Researcher: Which surface of the target, an antibiotic biosynthesis monooxygenase from Novosphingobium, does this nanobody cover?

Target: MPIAIVGQFRIPVENLAAARPLMIAVIQASRAEAGCIEYNYAEDLLDPGLIRVSEIWESREHLAAHFKSAHMQRWIAERADLGLSSRQVTGFAAERGEPL

Starting nanobody: QVQLQESGGGLVQAGGSLRLSCAASGSIFSIISMDWDRQAPGKQRELVATITSKGRTYYADSVKGRFTISRDNAKNTVYLQMNSLKPEDTAVYYCNADVLTEDGIGRNYWGQGTQVTVSS

A model of the two together, with the target as the first chain:
Amino acid sequence: MPIAIVGQFRIPVENLAAARPLMIAVIQASRAEAGCIEYNYAEDLLDPGLIRVSEIWESREHLAAHFKSAHMQRWIAERADLGLSSRQVTGFAAERGEPL
Amino acid sequence: QVQLQESGGGLVQAGGSLRLSCAASGSIFSIISMDWDRQAPGKQRELVATITSKGRTYYADSVKGRFTISRDNAKNTVYLQMNSLKPEDTAVYYCNADVLTEDGIGRNYWGQGTQVTVSS
Repeated sequence: MPIAIVGQFRIPVENLAAARPLMIAVIQASRAEAGCIEYNYAEDLLDPGLIRVSEIWESREHLAAHFKSAHMQRWIAERADLGLSSRQVTGFAAERGEPL
Repeated sequence: QVQLQESGGGLVQAGGSLRLSCAASGSIFSIISMDWDRQAPGKQRELVATITSKGRTYYADSVKGRFTISRDNAKNTVYLQMNSLKPEDTAVYYCNADVLTEDGIGRNYWGQGTQVTVSS
């Protein structure tokens, strides 16, 4: 059962420059994982410091493996140091989508 | 299953102090970070303060010098000491925690909120 993830978090504006290369690294590594269909972080155009999250995984088991990966463990430590806050993330069990 | 329980809100006169607590309980492997947000009537929810796993703190400009966030790792509890309270601090205060649960997944939880009312 695929799982879609939609969410957001905040990074203090003064830390965004330091955060961007770290976010790029975890995005690139996550996209290379087995079962990763999509993995995106995006800066909100209207709200500096707000980062929008979208991910799609083939299964909950792939998502669990993702959280055990070295790159995700590194990102978890890095984002804590960067002052990540107000995280709100929801997972939805989903059928595989079709082009619209 | 993880729960966040806020406490310590109430009615206080301007210039007064309150201390908020947020206790996390349930199937927690580790707490990654905790923060306080607030929402006043008719306004968007805003970050008030955050404390990282290494103890680094960040504050909204509107509360710097008046509010202090701290944590007690043994109790999985975060505190917000609010001094020199102003009527504009009136809001519902929410606890937020980023948690590594026992299934190896990072999950986020919000408390139900506690009302703080500052009278002039």

Modeller: It covers a helical face and the neighbouring loop, Gly83 to Arg87, on the target. Numbering is sequential along each chain, not by an antibody scheme. Every structure and outcome here is computed, not measured.

Researcher: What does Tyr58Phe in CDR2 do?

Modeller: Predicted affinity is essentially unchanged, so the starting design remains the incumbent, our best so far. The ring still rests on the target's Pro12 and Gly83, and losing the hydroxyl's hydrogen bond to Asn15 costs little here.

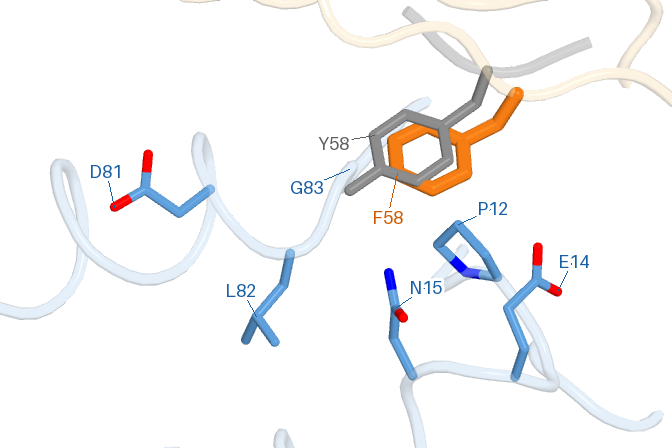
Tyr58Phe near target Pro12, Asn15 and Gly83, with the old side chain gray, the new one orange and target residues blue. Throughout, dashed lines are the polar contacts of just the one model drawn; a bond that most other predictions lack is treated as absent in the text.

Researcher: And Tyr58Asp?

Modeller: It is predicted to impair binding and is dropped. The ring's contacts vanish, a negative charge lands near the target's Asp81, and the nanobody shifts. Lost packing and repulsion probably both contribute.

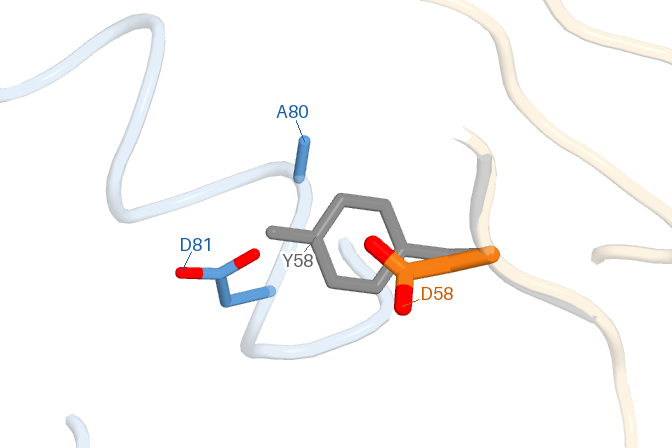
Tyr58Asp near target Ala80 and Asp81, with the old binder overlaid on the mutant's pose.

Researcher: What about Ile105Trp in CDR3?

Modeller: The predicted effect is positive, making this the incumbent. Isoleucine reaches only the target's Phe67, whereas tryptophan also covers Leu63 and Ala64, probably burying more of that hydrophobic helix face. The binder's Asn108 also gains contacts with target Gln88 and Val89.

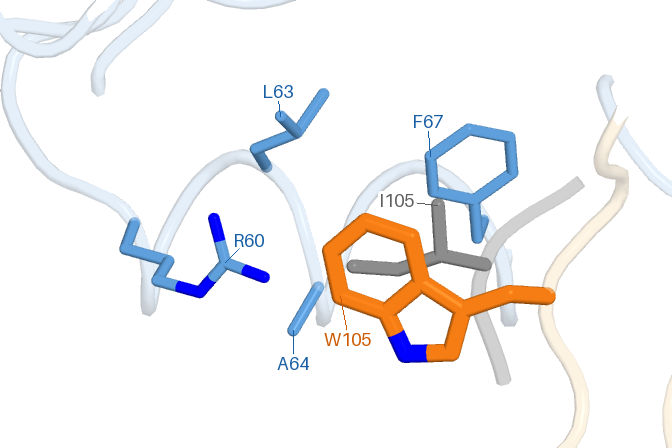
Ile105Trp beside target Leu63, Ala64 and Phe67.

Researcher: How does Tyr58Phe fare in this background?

Modeller: It scores below the incumbent, so tyrosine stays. The ring keeps target Pro12 and Gly83 but loses Glu14 and the Asn15 bond. The binder's Lys54 also loses its salt bridge to Asp81, and its Ser33 a bond to the Leu84 backbone, suggesting a wider loosening.

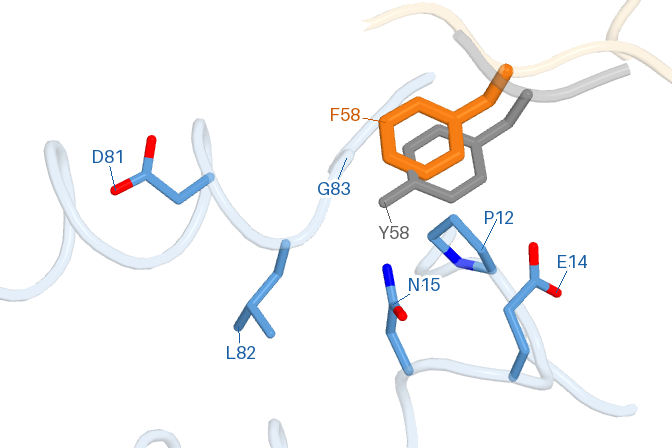
Tyr58Phe among target Pro12, Glu14, Asn15 and Gly83.

Researcher: Take Asp35His+Asn96Asp, in CDR1 and CDR3.

Modeller: Predicted affinity is far lower, and the pair is discarded. Both original residues hydrogen-bond to the target's backbone, Asp35 at Ser86 and Asn96 at Ser86 and Arg87. The mutant has no reliable docking position, so disruption of those bonds is only an inference, and neither swap can be singled out.

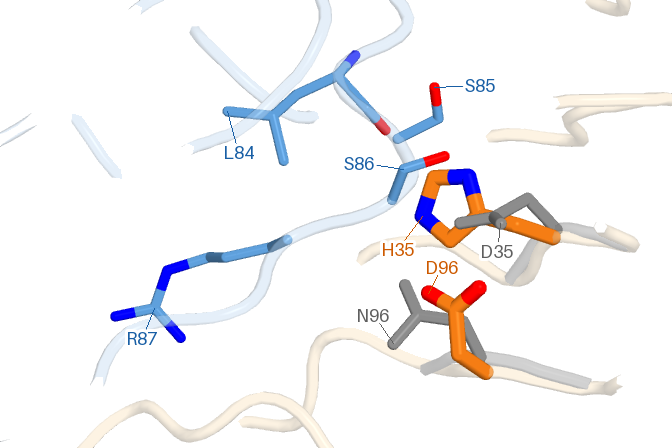
Asp35His+Asn96Asp overlaid on the earlier design's pose, beside target Ser85, Ser86 and Arg87.

Researcher: And Asn96Tyr+Trp105Val?

Modeller: This mutant is predicted to destabilize the complex severely and is also dropped. It cannot be placed with confidence. Tyrosine may crowd the target's loop, and valine offers Leu63, Ala64 and Phe67 much less surface, but their shares are unknown.

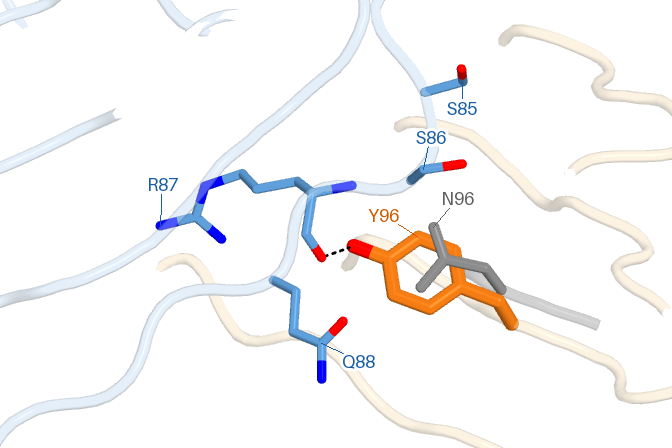
Asn96Tyr beside target Ser86 and Arg87.

Researcher: What comes of Ile32Leu+Arg56Pro, in CDR1 and CDR2?

Modeller: It scores level with the incumbent, which stands. Leucine keeps the target's Ile76 but leaves Ala80, and proline gives up only a glancing contact with Asp81. Gains and losses elsewhere seem to cancel.

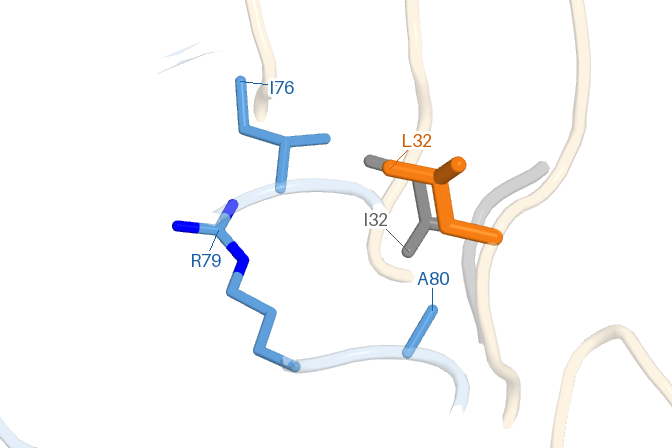
Ile32Leu near target Ile76 and Ala80.

Researcher: How about Gly106Asn in CDR3?

Modeller: It is predicted to improve binding and is carried forward. Glycine hardly reaches the target, while asparagine lies against Phe67 and Ile76 and hydrogen-bonds to Arg79 and Arg87. A compact amide seems to suit this partly polar gap. The binder's Trp105 now reaches target Arg60, although its Arg107 also approaches that like charge.

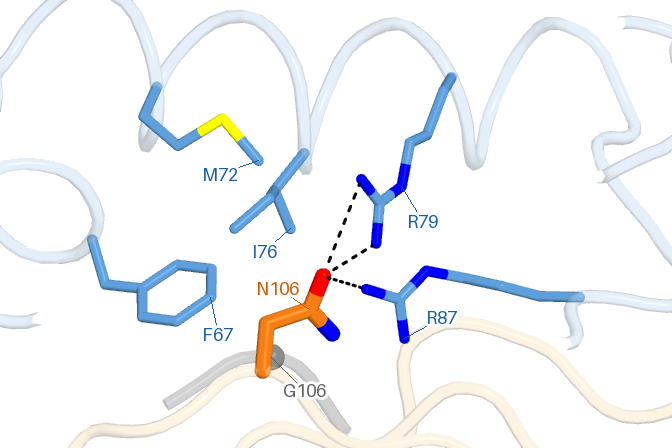
Gly106Asn among target Phe67, Ile76, Arg79 and Arg87.

Researcher: What does Trp105Tyr do?

Modeller: The predicted effect is negative, so tryptophan stays. Tyrosine holds the target's Ala64 and Phe67 but misses Arg60 and Leu63. The binder's Arg107 is no longer close to Arg60, yet that apparently cannot make up for the smaller ring.

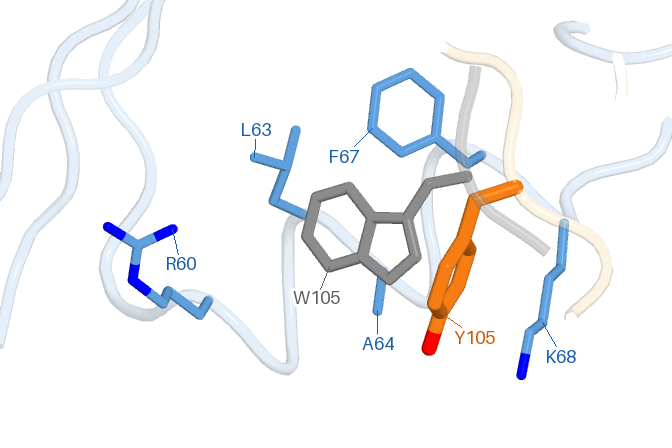
Trp105Tyr beside target Arg60, Leu63, Ala64 and Phe67.

Researcher: And Leu100Phe, also in CDR3?

Modeller: Predicted affinity is higher, and the mutant becomes the incumbent. Leucine makes no consistent contact, whereas phenylalanine settles on the target's Gln73 and Ile76. Its longer reach and flat face probably bury more of the helix.

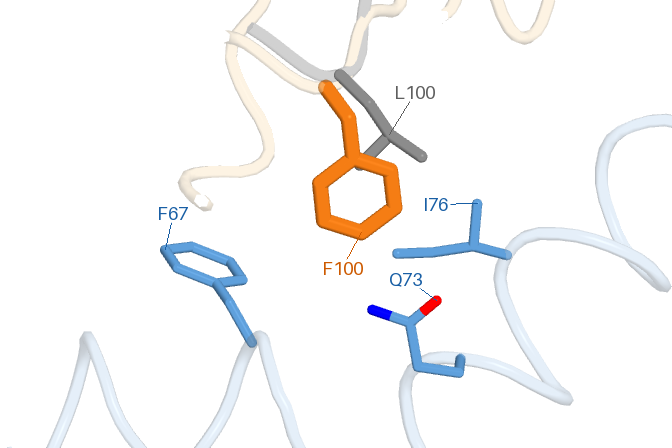
Leu100Phe near target Gln73 and Ile76.

Researcher: What does Tyr58Phe give with those swaps present?

Modeller: The predicted effect is neutral, and it is not adopted. The ring keeps target Gly83 and gains Leu82, but loses Pro12, Glu14 and Asn15, while the binder's Lys54 again loses its salt bridge. Similar losses accompanied a penalty earlier, so the contacts don't fully explain the difference.

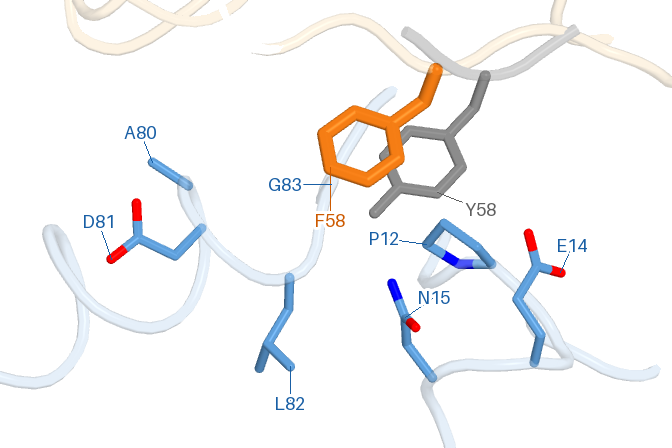
Tyr58Phe near target Pro12, Asn15, Leu82 and Gly83.

Researcher: Consider Asn96Tyr+Arg107Gln.

Modeller: It scores far below the incumbent and is discarded. Tyrosine retains the bond to the target's Arg87 backbone but not to Ser86, and the binder's framework Asp37 loses its own bond to Ser86. Glutamine removes the like-charge pairing with Arg60. Bulk at position 96 is the likelier problem, though that swap is not isolated.

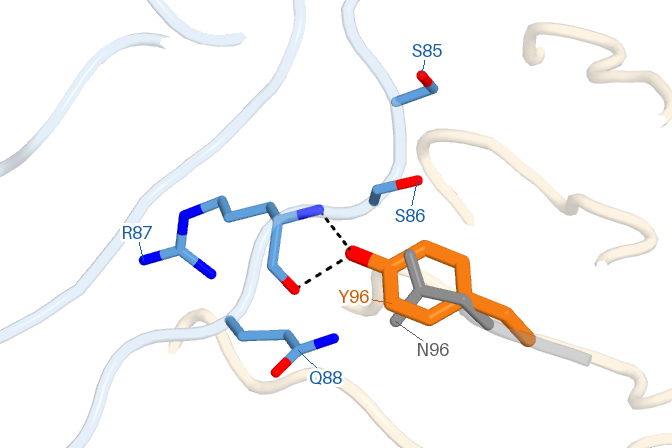
Asn96Tyr alongside target Ser85, Ser86 and Arg87.

Researcher: What about Gly104Leu+Asn108Ser in CDR3?

Modeller: The pair is predicted to stabilize the complex, and both swaps are kept. Leucine only brushes the target's Phe67 and Lys68. Serine gives up packing on Gln88, but keeps the bond to the Val89 backbone and adds one to the Arg87 backbone. A short polar group may fit there well, though either swap could be responsible.

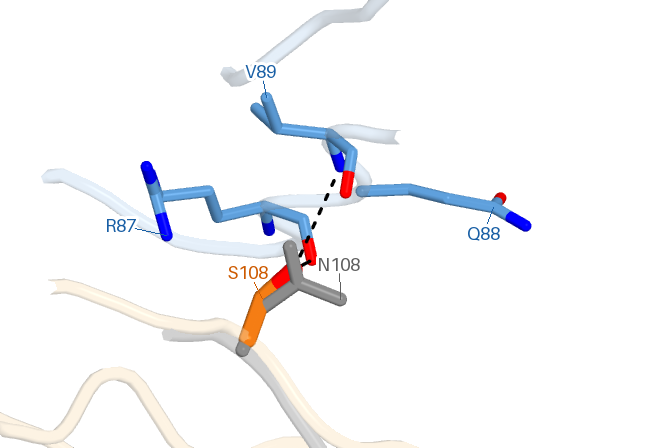
Asn108Ser beside target Arg87, Gln88 and Val89.

Researcher: And Arg107Tyr?

Modeller: It is predicted to impair binding, so arginine stays. Tyrosine removes the positive charge near the target's Arg60 and merely grazes Arg60 and Arg87. Less repulsion might be expected to help, and the contacts don't explain the result.

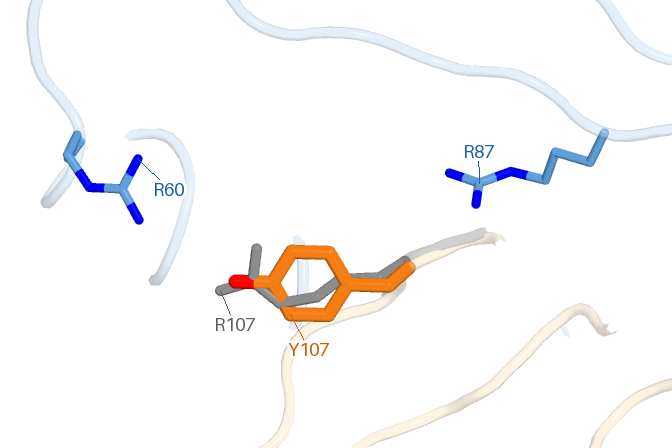
Arg107Tyr near target Arg60 and Arg87.

Researcher: How does Ser33His+Tyr58Asp, in CDR1 and CDR2, compare?

Modeller: Predicted affinity is lower, and neither swap is kept. Histidine improves on serine's faint contact, packing against target Leu84 and Ser85 and bonding to the Leu84 backbone. Aspartate, however, forfeits tyrosine's packing and its bonds to Asn15 and the Asp81 backbone. Since Tyr58Asp alone was unfavorable earlier, it may mask any benefit from histidine.

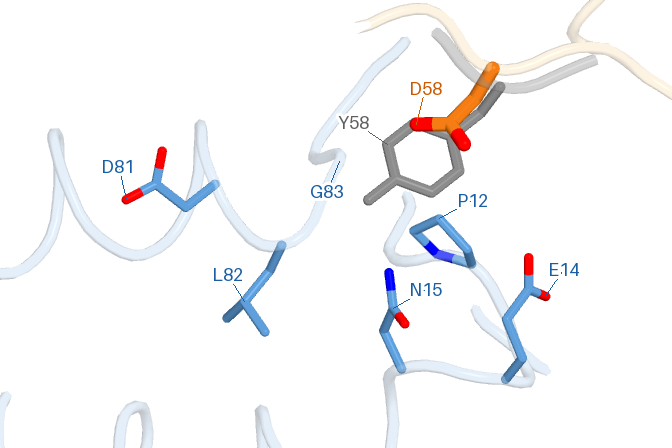
Tyr58Asp near target Pro12, Asn15, Asp81 and Gly83.

Researcher: What does Arg56Gln in CDR2 do?

Modeller: Predicted binding is about the same, and the incumbent holds. Arginine only skims the target's Asp81 and glutamine makes no lasting contact, so this position seems peripheral.

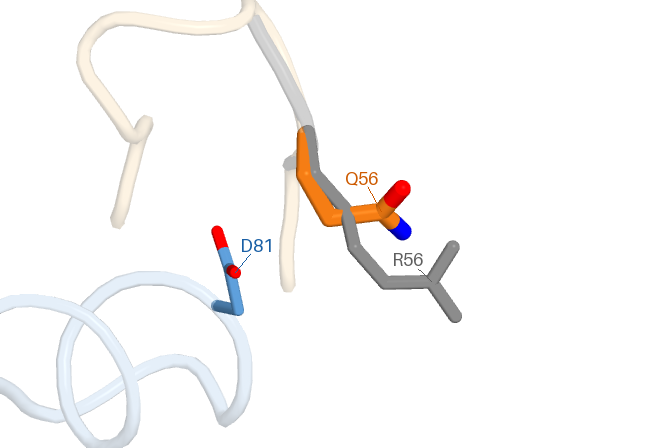
Arg56Gln near target Asp81.

Researcher: And Leu104Gln?

Modeller: It scores alongside the incumbent and is not adopted. Both side chains just brush the target's Phe67 and Lys68, suggesting that hydrophobicity matters little here. The binder's Ser108 loses its bond to Val89 without evident cost.

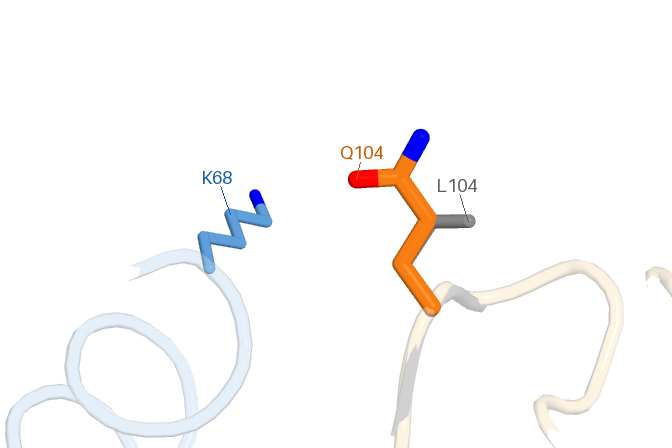
Leu104Gln near target Lys68.

Researcher: Which design is best overall?

Modeller: The one carrying Leu100Phe+Gly104Leu+Ile105Trp+Gly106Asn+Asn108Ser, all in CDR3. It scores far above the start, with a confidently predicted interface.

Final nanobody: QVQLQESGGGLVQAGGSLRLSCAASGSIFSIISMDWDRQAPGKQRELVATITSKGRTYYADSVKGRFTISRDNAKNTVYLQMNSLKPEDTAVYYCNADVFTEDLWNRSYWGQGTQVTVSS

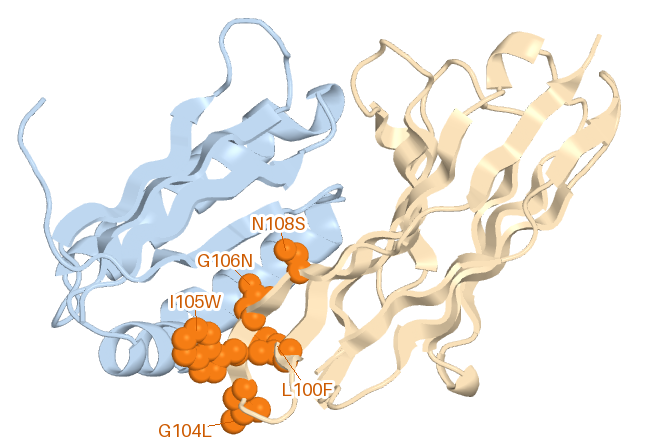
The final complex, with the target pale blue, the binder pale orange and side chains that differ from the start as orange spheres.

Researcher: So what does this target want from a binder?

Modeller: The predictions favor large aromatics on its helices: the binder's Trp105 across Arg60, Leu63, Ala64 and Phe67, and Phe100 on Gln73 and Ile76. The target's Arg79 and Arg87 suit polar partners, namely Asn106 and the salt-bridging Asp98. Along its backbone from Ser86 to Val89, the favored design uses small hydrogen-bonding side chains, Asp35, Asn96 and Ser108. Binder position 58 prefers an aromatic ring, with tyrosine the safer choice, while positions 56 and 104 look tolerant.

The predictions argue against a smaller residue at 105, aspartate at 58 near the target's Asp81, and tyrosine at 107. Replacing Asn96 also looks risky: every mutant doing so scores far lower, although each carries a second swap.